# Side-chain replacements in a nanobody against an ANR family regulator

The target is an ANR family transcriptional regulator from Enterobacteriaceae.

Target sequence: MDWQSDKRDPATLWFSLSSRAAEHEQGKEWHIAALLWKEAAQYAKAHLNIEWANLRGDFCTLRANRLPKYNE

Starting nanobody, numbered sequentially along its chain: QLQLVESGGGLVQAGGSMRLSCAASRNVFLYYAGWHRQAPGKQRELVAKILLETPNYEDSVKGRFTISRDNTKNTVYLQMNSLKVEDTAVYYCAAISLKTKRDYWGQGTQVTVSS

A model of the two together, with the target as the first chain:
């Protein structure tokens, strides 16, 4: 069984992942926020939430790529 | 490269409790971490997974098993209560990187529940 595709209880994960993504974004932890937004999008039901999470993930990715070369 | 080592398995009477531990060789904060089990002659099945502080459980273990983690020890736990003979299996710790989607597996620990 491929547990990577297991999306049991999607509403709970959507709420948790999107809330944590937003917290990390607000804290300017761009790499973490981007990963969490992309994961949250997989659990969103409404198309607008999927689109929003993907857009926030993209935004955070762009911010992460503009940081100095030093790795976190 | 992530290494996972399970411990805590063994023999326990039905109705008893047991705690499994999975020591990770590095921080697994941005990983799904989870437990699978495989009973003799059956397919391996997901028992529980956790991402950050959000757990998910297979229906047959809900209310009896609790997955958790200790961020300071890079360790993931499975607390198993009200154990049944049907819970007898080899339990495997596993983790999936959110970044690479690569999975990592431990070697497994035997849990045997006697009537």
């Amino acid at each position: 069984m491929d547990w990577q595709s297991d999306k049991r209880d999607p509403a709970t994960l959507w709420f948790s992942l999107s809330s944590r993504a937003a917290e990390h974004e607000q804290g300017k932890e761009w790499h973490i926020a981007a990963l969490l937004w992309k994961e949250a999008a997989q659990y969103a039901k409404a198309h607008l939430n999927i689109e929003w999470a993907n857009l926030r993930g993209d935004f955070c990715t762009l911010r992460a790529n503009r940081l100095p070369k030093y790795n976190e | 490269q992530l290494q996972l080592v399970e411990s805590g398995g063994g023999l326990v009477q039905a109705g008893g409790s047991m705690r499994l531990s999975c020591a990770a060789s590095r921080n697994v904060f941005l990983y799904y971490a989870g437990w699978h089990r495989q009973a003799p002659g059956k397919q391996r099945e997901l028992v529980a997974k956790i991402l950050l502080e959000t757990p998910n459980y297979e229906d047959s273990v809900k209310g009896r098993f609790t997955i958790s983690r200790d961020n300071t020890k890079n360790t993931v736990y499975l607390q198993m209560n009200s154990l049944k003979v049907e819970d007898t299996a080899v339990y495997y710790c596993a983790a999936i990187s959110l970044k690479t989607k690569r999975d990592y597996w431990g070697q497994g620990t035997q849990v045997t529940v006697s009537s």

None of these binders has been made or tested, so every structure and outcome here is a computed prediction.

The first round tries A33V in the binder's CDR1, and predicted affinity is essentially unchanged. Alanine only grazes the target's W3, and the larger valine does the same. Elsewhere, binder F29 and W105 gain contacts with target I32 and M1, respectively, while binder K99 loses touch with target L35. The starting design remains the running best.

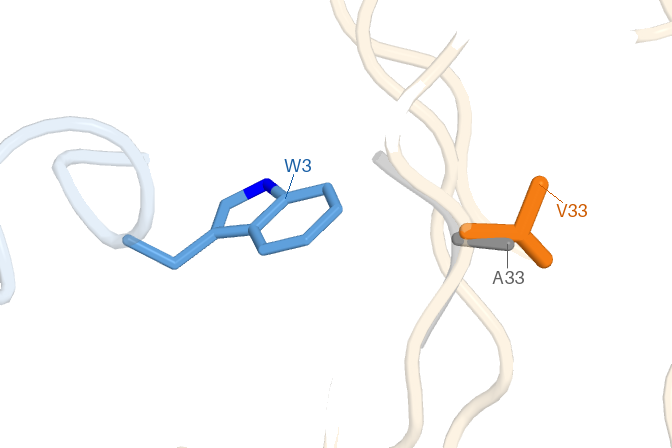
A33V beside target W3, with the old side chain in gray, the new one in orange and the target in blue. Here and below, any dashes link polar atoms that lie close in one sampled model; the description keeps to bonds found in a majority of the models.

With L98N in CDR3, the design is far less likely to bind, by the model. The leucine rests against E39, on a target helix, whereas the asparagine variant cannot be placed reliably on the target. Glutamate has a nonpolar stem beneath its charged tip, and a short, polar amide may cover that stem poorly. Leucine stays.

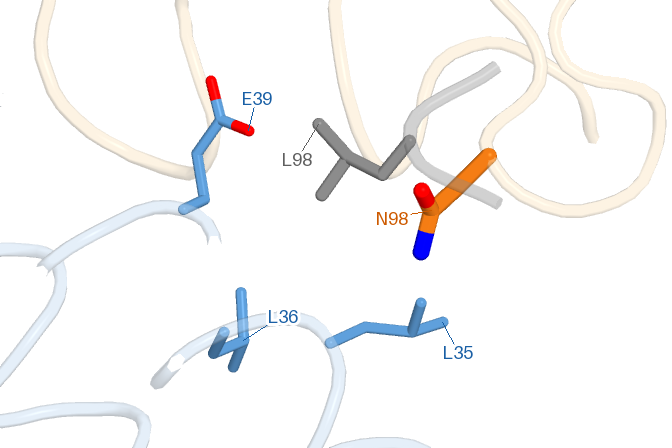
L98N, overlaid on the earlier design's pose, with target L35, L36 and E39.

Next comes L52I in CDR2, and the predicted effect is negative. Binder L52 lies against the target's R20 and L36, but with isoleucine the binding arrangement becomes uncertain. The two side chains are equal in size and similarly hydrophobic, which points to shape: isoleucine branches closer to the backbone and may fit this surface less well. The replacement is dropped.

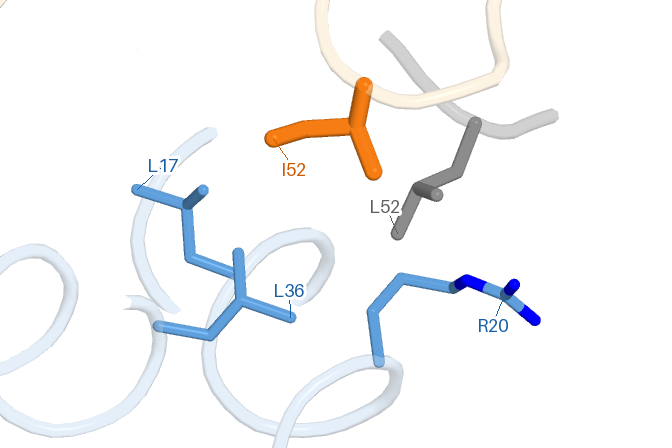
L52I with target L17, R20 and L36.

At the same position, L52K is expected to give a weaker binder than the running best. No dependable complex emerges to show what lysine touches. It would plausibly bring a positive charge close to target R20 while giving up leucine's hydrophobic fit against target L36. Taken with isoleucine, this suggests that both shape and nonpolar character matter here.

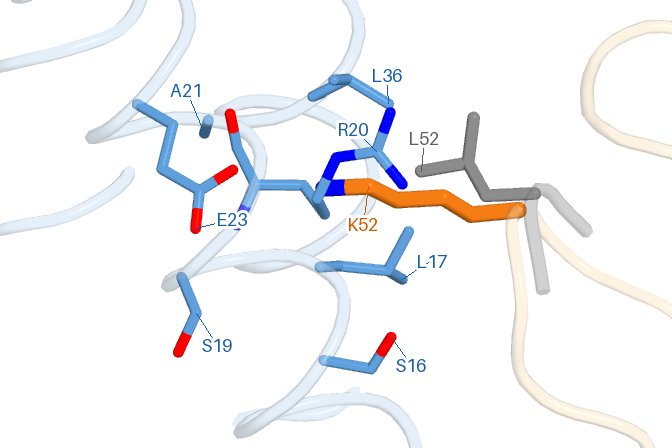
L52K, superimposed on the earlier design's pose, among target residues including L17, R20, E23 and L36.

Back in CDR1, A33R decreases predicted affinity and is set aside. The alanine sits at the very edge of contact with target W3, and the arginine's contacts cannot be read with confidence. Since valine is tolerated, the position probably has room for a small increase in size but not for a long, charged side chain.

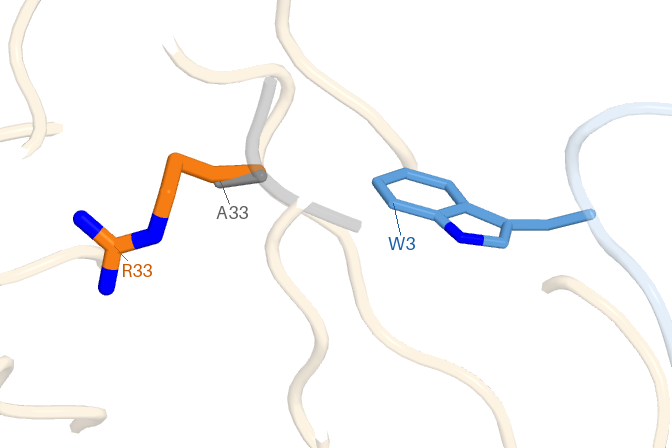
A33R next to target W3.

When CDR3 receives I96D, the modelled interface deteriorates. Isoleucine leans on W3 and Q4 in the target's N-terminal loop, while the aspartate variant finds no convincing placement. A short carboxylate offers little surface to a tryptophan ring, and its charge may be unwelcome near a stretch that already carries the target's D2 and D6. The starting design is retained.

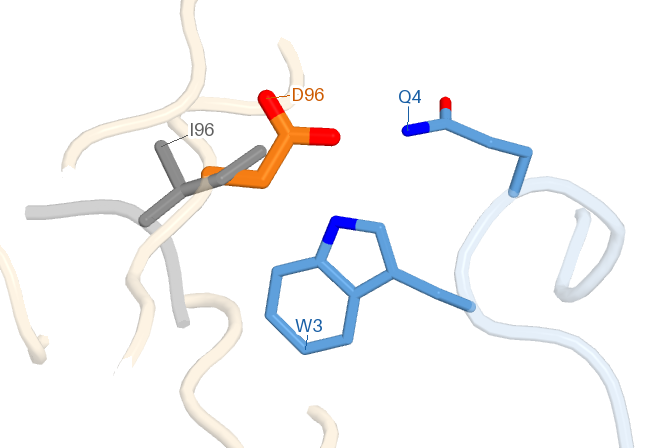
I96D with target W3 and Q4.

D103N, also in CDR3, has a neutral predicted effect. The aspartate only brushes target W3 and Q4, whereas asparagine hydrogen-bonds to W3 and to the backbone of target M1. Binder Y32 also picks up a contact with target Q4. These additions bring no clear benefit, perhaps because the hydrogen bonds merely replace ones made with water, and the replacement is not carried forward.

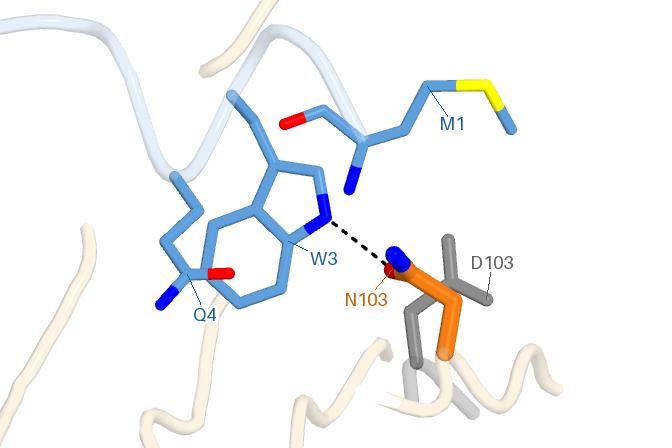
D103N alongside target M1, W3 and Q4.

The K49R replacement in CDR2 makes binding less likely, by the model. Lysine lies against target W3 and donates a hydrogen bond to the backbone of target D6. Arginine preserves the charge, yet the variant has no trustworthy bound structure. Positive charge alone seems insufficient, and the broad guanidinium group may not fit where lysine's compact tip does. Lysine is kept.

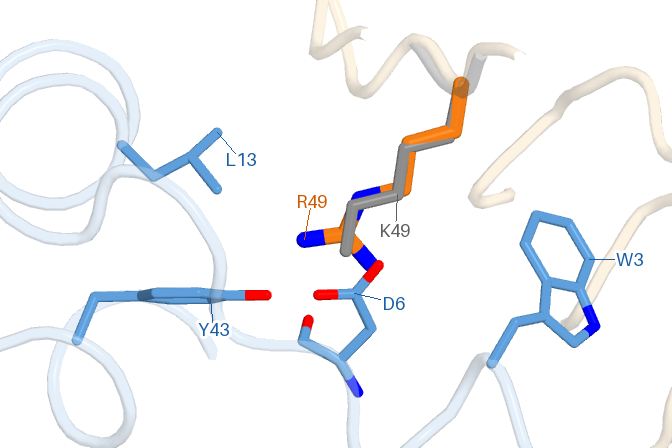
K49R, placed on the earlier design's pose, with target W3, D6, L13 and Y43.

Returning to CDR3 with L98V, predicted affinity decreases. The model leaves it unclear how this variant sits, and so whether anything replaces leucine's contact with target E39. Valine is hydrophobic but shorter, so it may simply fall short. Its penalty is milder than asparagine's, consistent with a site that values both reach and a nonpolar surface.

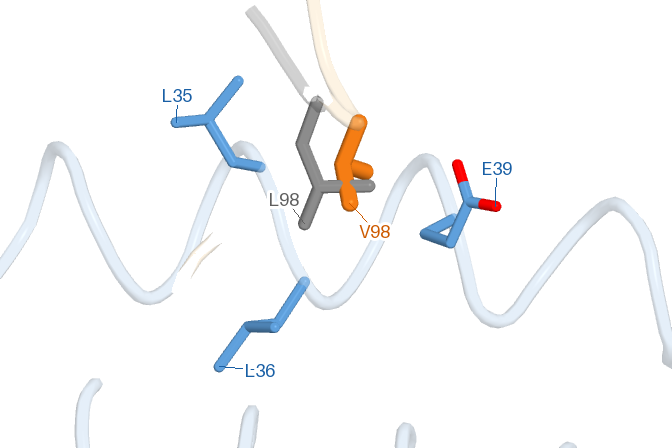
L98V, overlaid on the earlier design's pose, near target L35, L36 and E39.

K49S in CDR2 has a strongly negative predicted effect. No reliable complex is available to inspect, but serine is probably too short either to cover target W3 or to reach the backbone of target D6 as lysine does. It also removes the positive charge, which may help explain why it fares worse than arginine. The running best is still the starting design.

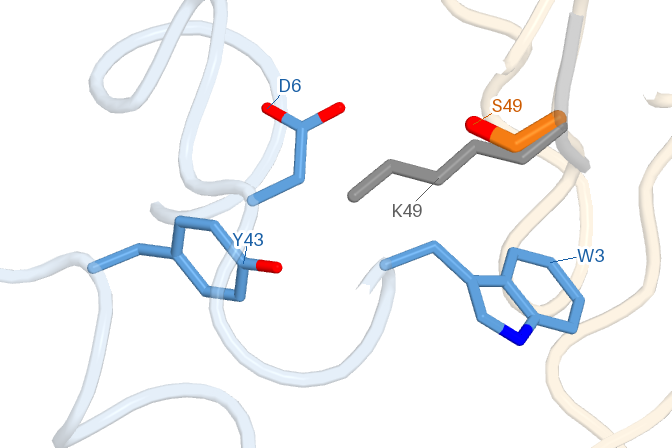
K49S, superimposed on the earlier design's pose, with target W3, D6 and Y43.

With I96R in CDR3, the modelled interface improves. Arginine keeps isoleucine's contact with target W3, though not the one with Q4. Elsewhere, binder H36 meets target M1, binder K49 hydrogen-bonds to the backbone of target W3, and binder L52 reaches target L17.

A long, positive side chain can lie favorably against an aromatic ring, and it may also suit the acidic residues near the target's N-terminus. Either explanation fits the opposite result with aspartate. I96R becomes part of the running best.

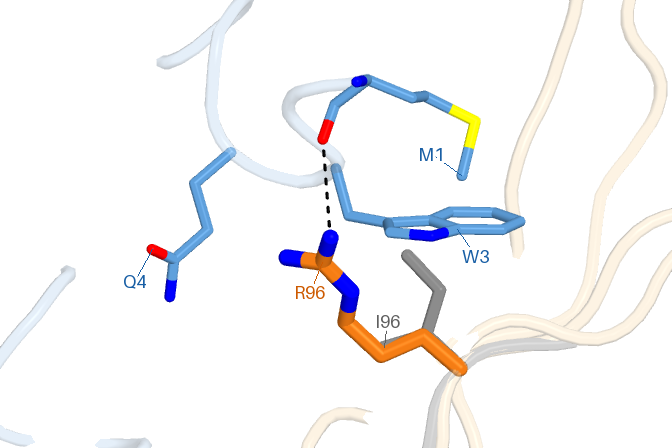
I96R with target M1, W3 and Q4.

On that background, F29Y in CDR1 increases predicted affinity by a wide margin. Phenylalanine rests on target R20. Tyrosine hydrogen-bonds to both R20 and H24, a turn apart on the same target helix, and also presses against H24. The added hydroxyl appears to give the ring a polar anchor exactly where the target offers partners.

Other contacts shift too, and may contribute. Binder L46 now touches target D2, and binder K49 hydrogen-bonds to target S5 and the D2 backbone. Binder H36 loses target M1, while binder K62 is no longer close to the like-charged target R8. F29Y is carried forward with I96R.

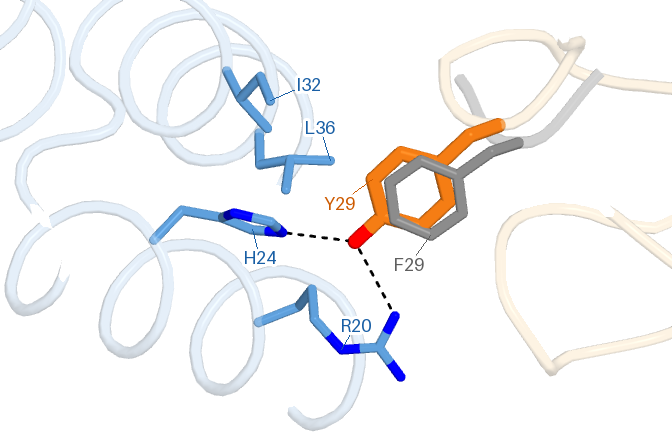
F29Y among target R20, H24, I32 and L36.

The charge reversal K99E in CDR3 is expected to make a stronger binder. Lysine and glutamate both lie against target L35, so the contacts do not explain the difference. A longer-range electrostatic effect is possible, but that is conjecture. The running best now carries F29Y, I96R and K99E.

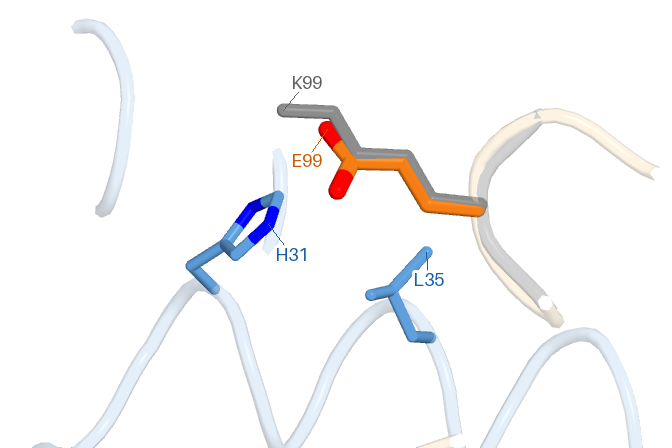
K99E beside target H31 and L35.

L51Y in CDR2 makes the modelled interface deteriorate sharply. In the running best, this leucine spans the target's L13 and L17, a hydrophobic patch on a helix, whereas tyrosine holds only L17. Binder L30 also loses target L36, and binder L46 loses target M1 and D2, although binder W105 gains M1. The bulky ring probably fits the patch poorly and disturbs packing farther away. The replacement is discarded.

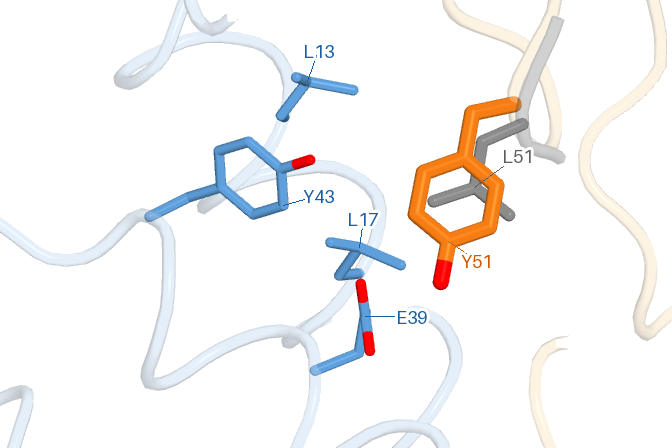
L51Y with target L13, L17, E39 and Y43.

For T54L, further along CDR2, the predicted effect is negative. Threonine touches target T12 and L13, and leucine extends that footprint to S16. However, binder L51 loses its contact with target L13. Binder K49 also trades its hydrogen bond to the target S5 side chain for one to the backbone, and binder D103 gains one to target W3. The larger residue may win its extra surface at a neighbor's expense, and threonine stays.

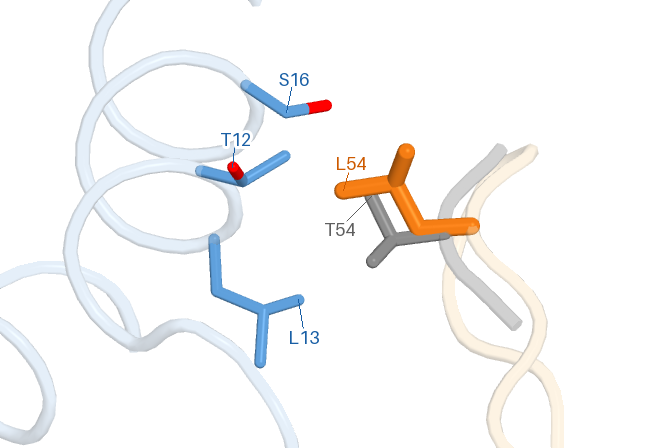
T54L against target T12, L13 and S16.

K49Y in CDR2 decreases predicted affinity relative to the running best. By now, the lysine lies against target W3, hydrogen-bonds to S5 and the backbones of D2 and W3, and forms a salt bridge with D6. Tyrosine preserves only the packing against W3. Binder L46 also loses target M1 and D2, and binder N56 loses its hydrogen bond to target D6.

New contacts from binder Y32, H36 and T54 to target Q4, M1 and S16, respectively, do not make up the difference. As with arginine and serine, the likely problem is that the substitute cannot match lysine's combination of reach and a compact, charged tip. Lysine is retained.

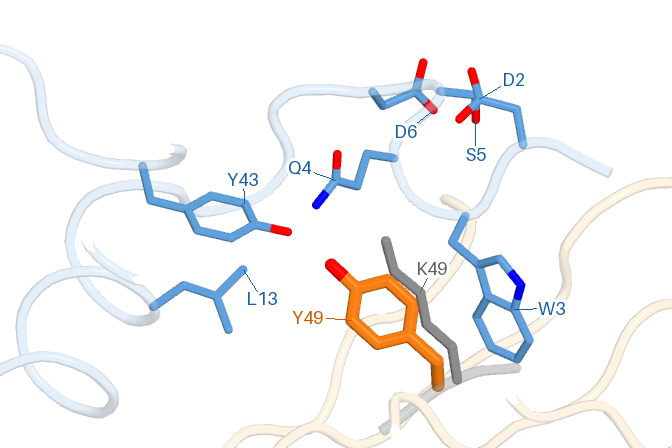
K49Y among target residues including D2, W3, S5 and D6.

The best design overall combines F29Y, I96R and K99E, and it is expected to be a much stronger binder than the starting nanobody.

Final sequence: QLQLVESGGGLVQAGGSMRLSCAASRNVYLYYAGWHRQAPGKQRELVAKILLETPNYEDSVKGRFTISRDNTKNTVYLQMNSLKVEDTAVYYCAARSLETKRDYWGQGTQVTVSS

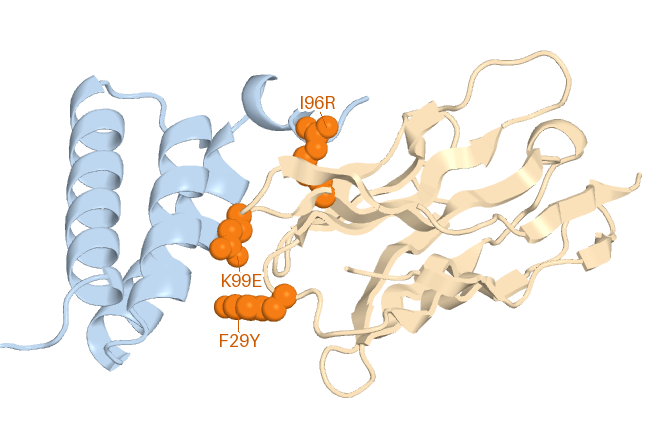
The whole final complex, with the target in pale blue, the binder in pale orange and the side chains changed by F29Y, I96R and K99E as orange spheres.

The predictions favor a binder that surrounds the target's W3, using Y32, H36, L46, K49, A94 and R96. Among the side chains tried, binder position 49 does best with lysine, which ties into the target's N-terminal backbone and D6. Position 96 prefers a long, positive arginine, and position 33 is best kept small.

Along the target's helices, the predictions favor a tyrosine at binder position 29 to hydrogen-bond with target R20 and H24, while binder E53 pairs with R20. They favor leucines at binder positions 51 and 52 to cover target L13, L17, R20 and L36, with a compact threonine at 54. Target E39 is held by the binder's nonpolar L98, a hydrogen bond from Y32 and a salt bridge from K101, and glutamate is preferred to lysine at binder position 99.

The changes to avoid in the binder, by the model, are aspartate at 96, a long charged residue at 33 or 52, extra bulk at 51 or 54, and a shorter or polar residue at 98. Even conservative replacements such as L52I and K49R lower predicted affinity, so these sites appear to need a particular shape as well as the matching chemistry.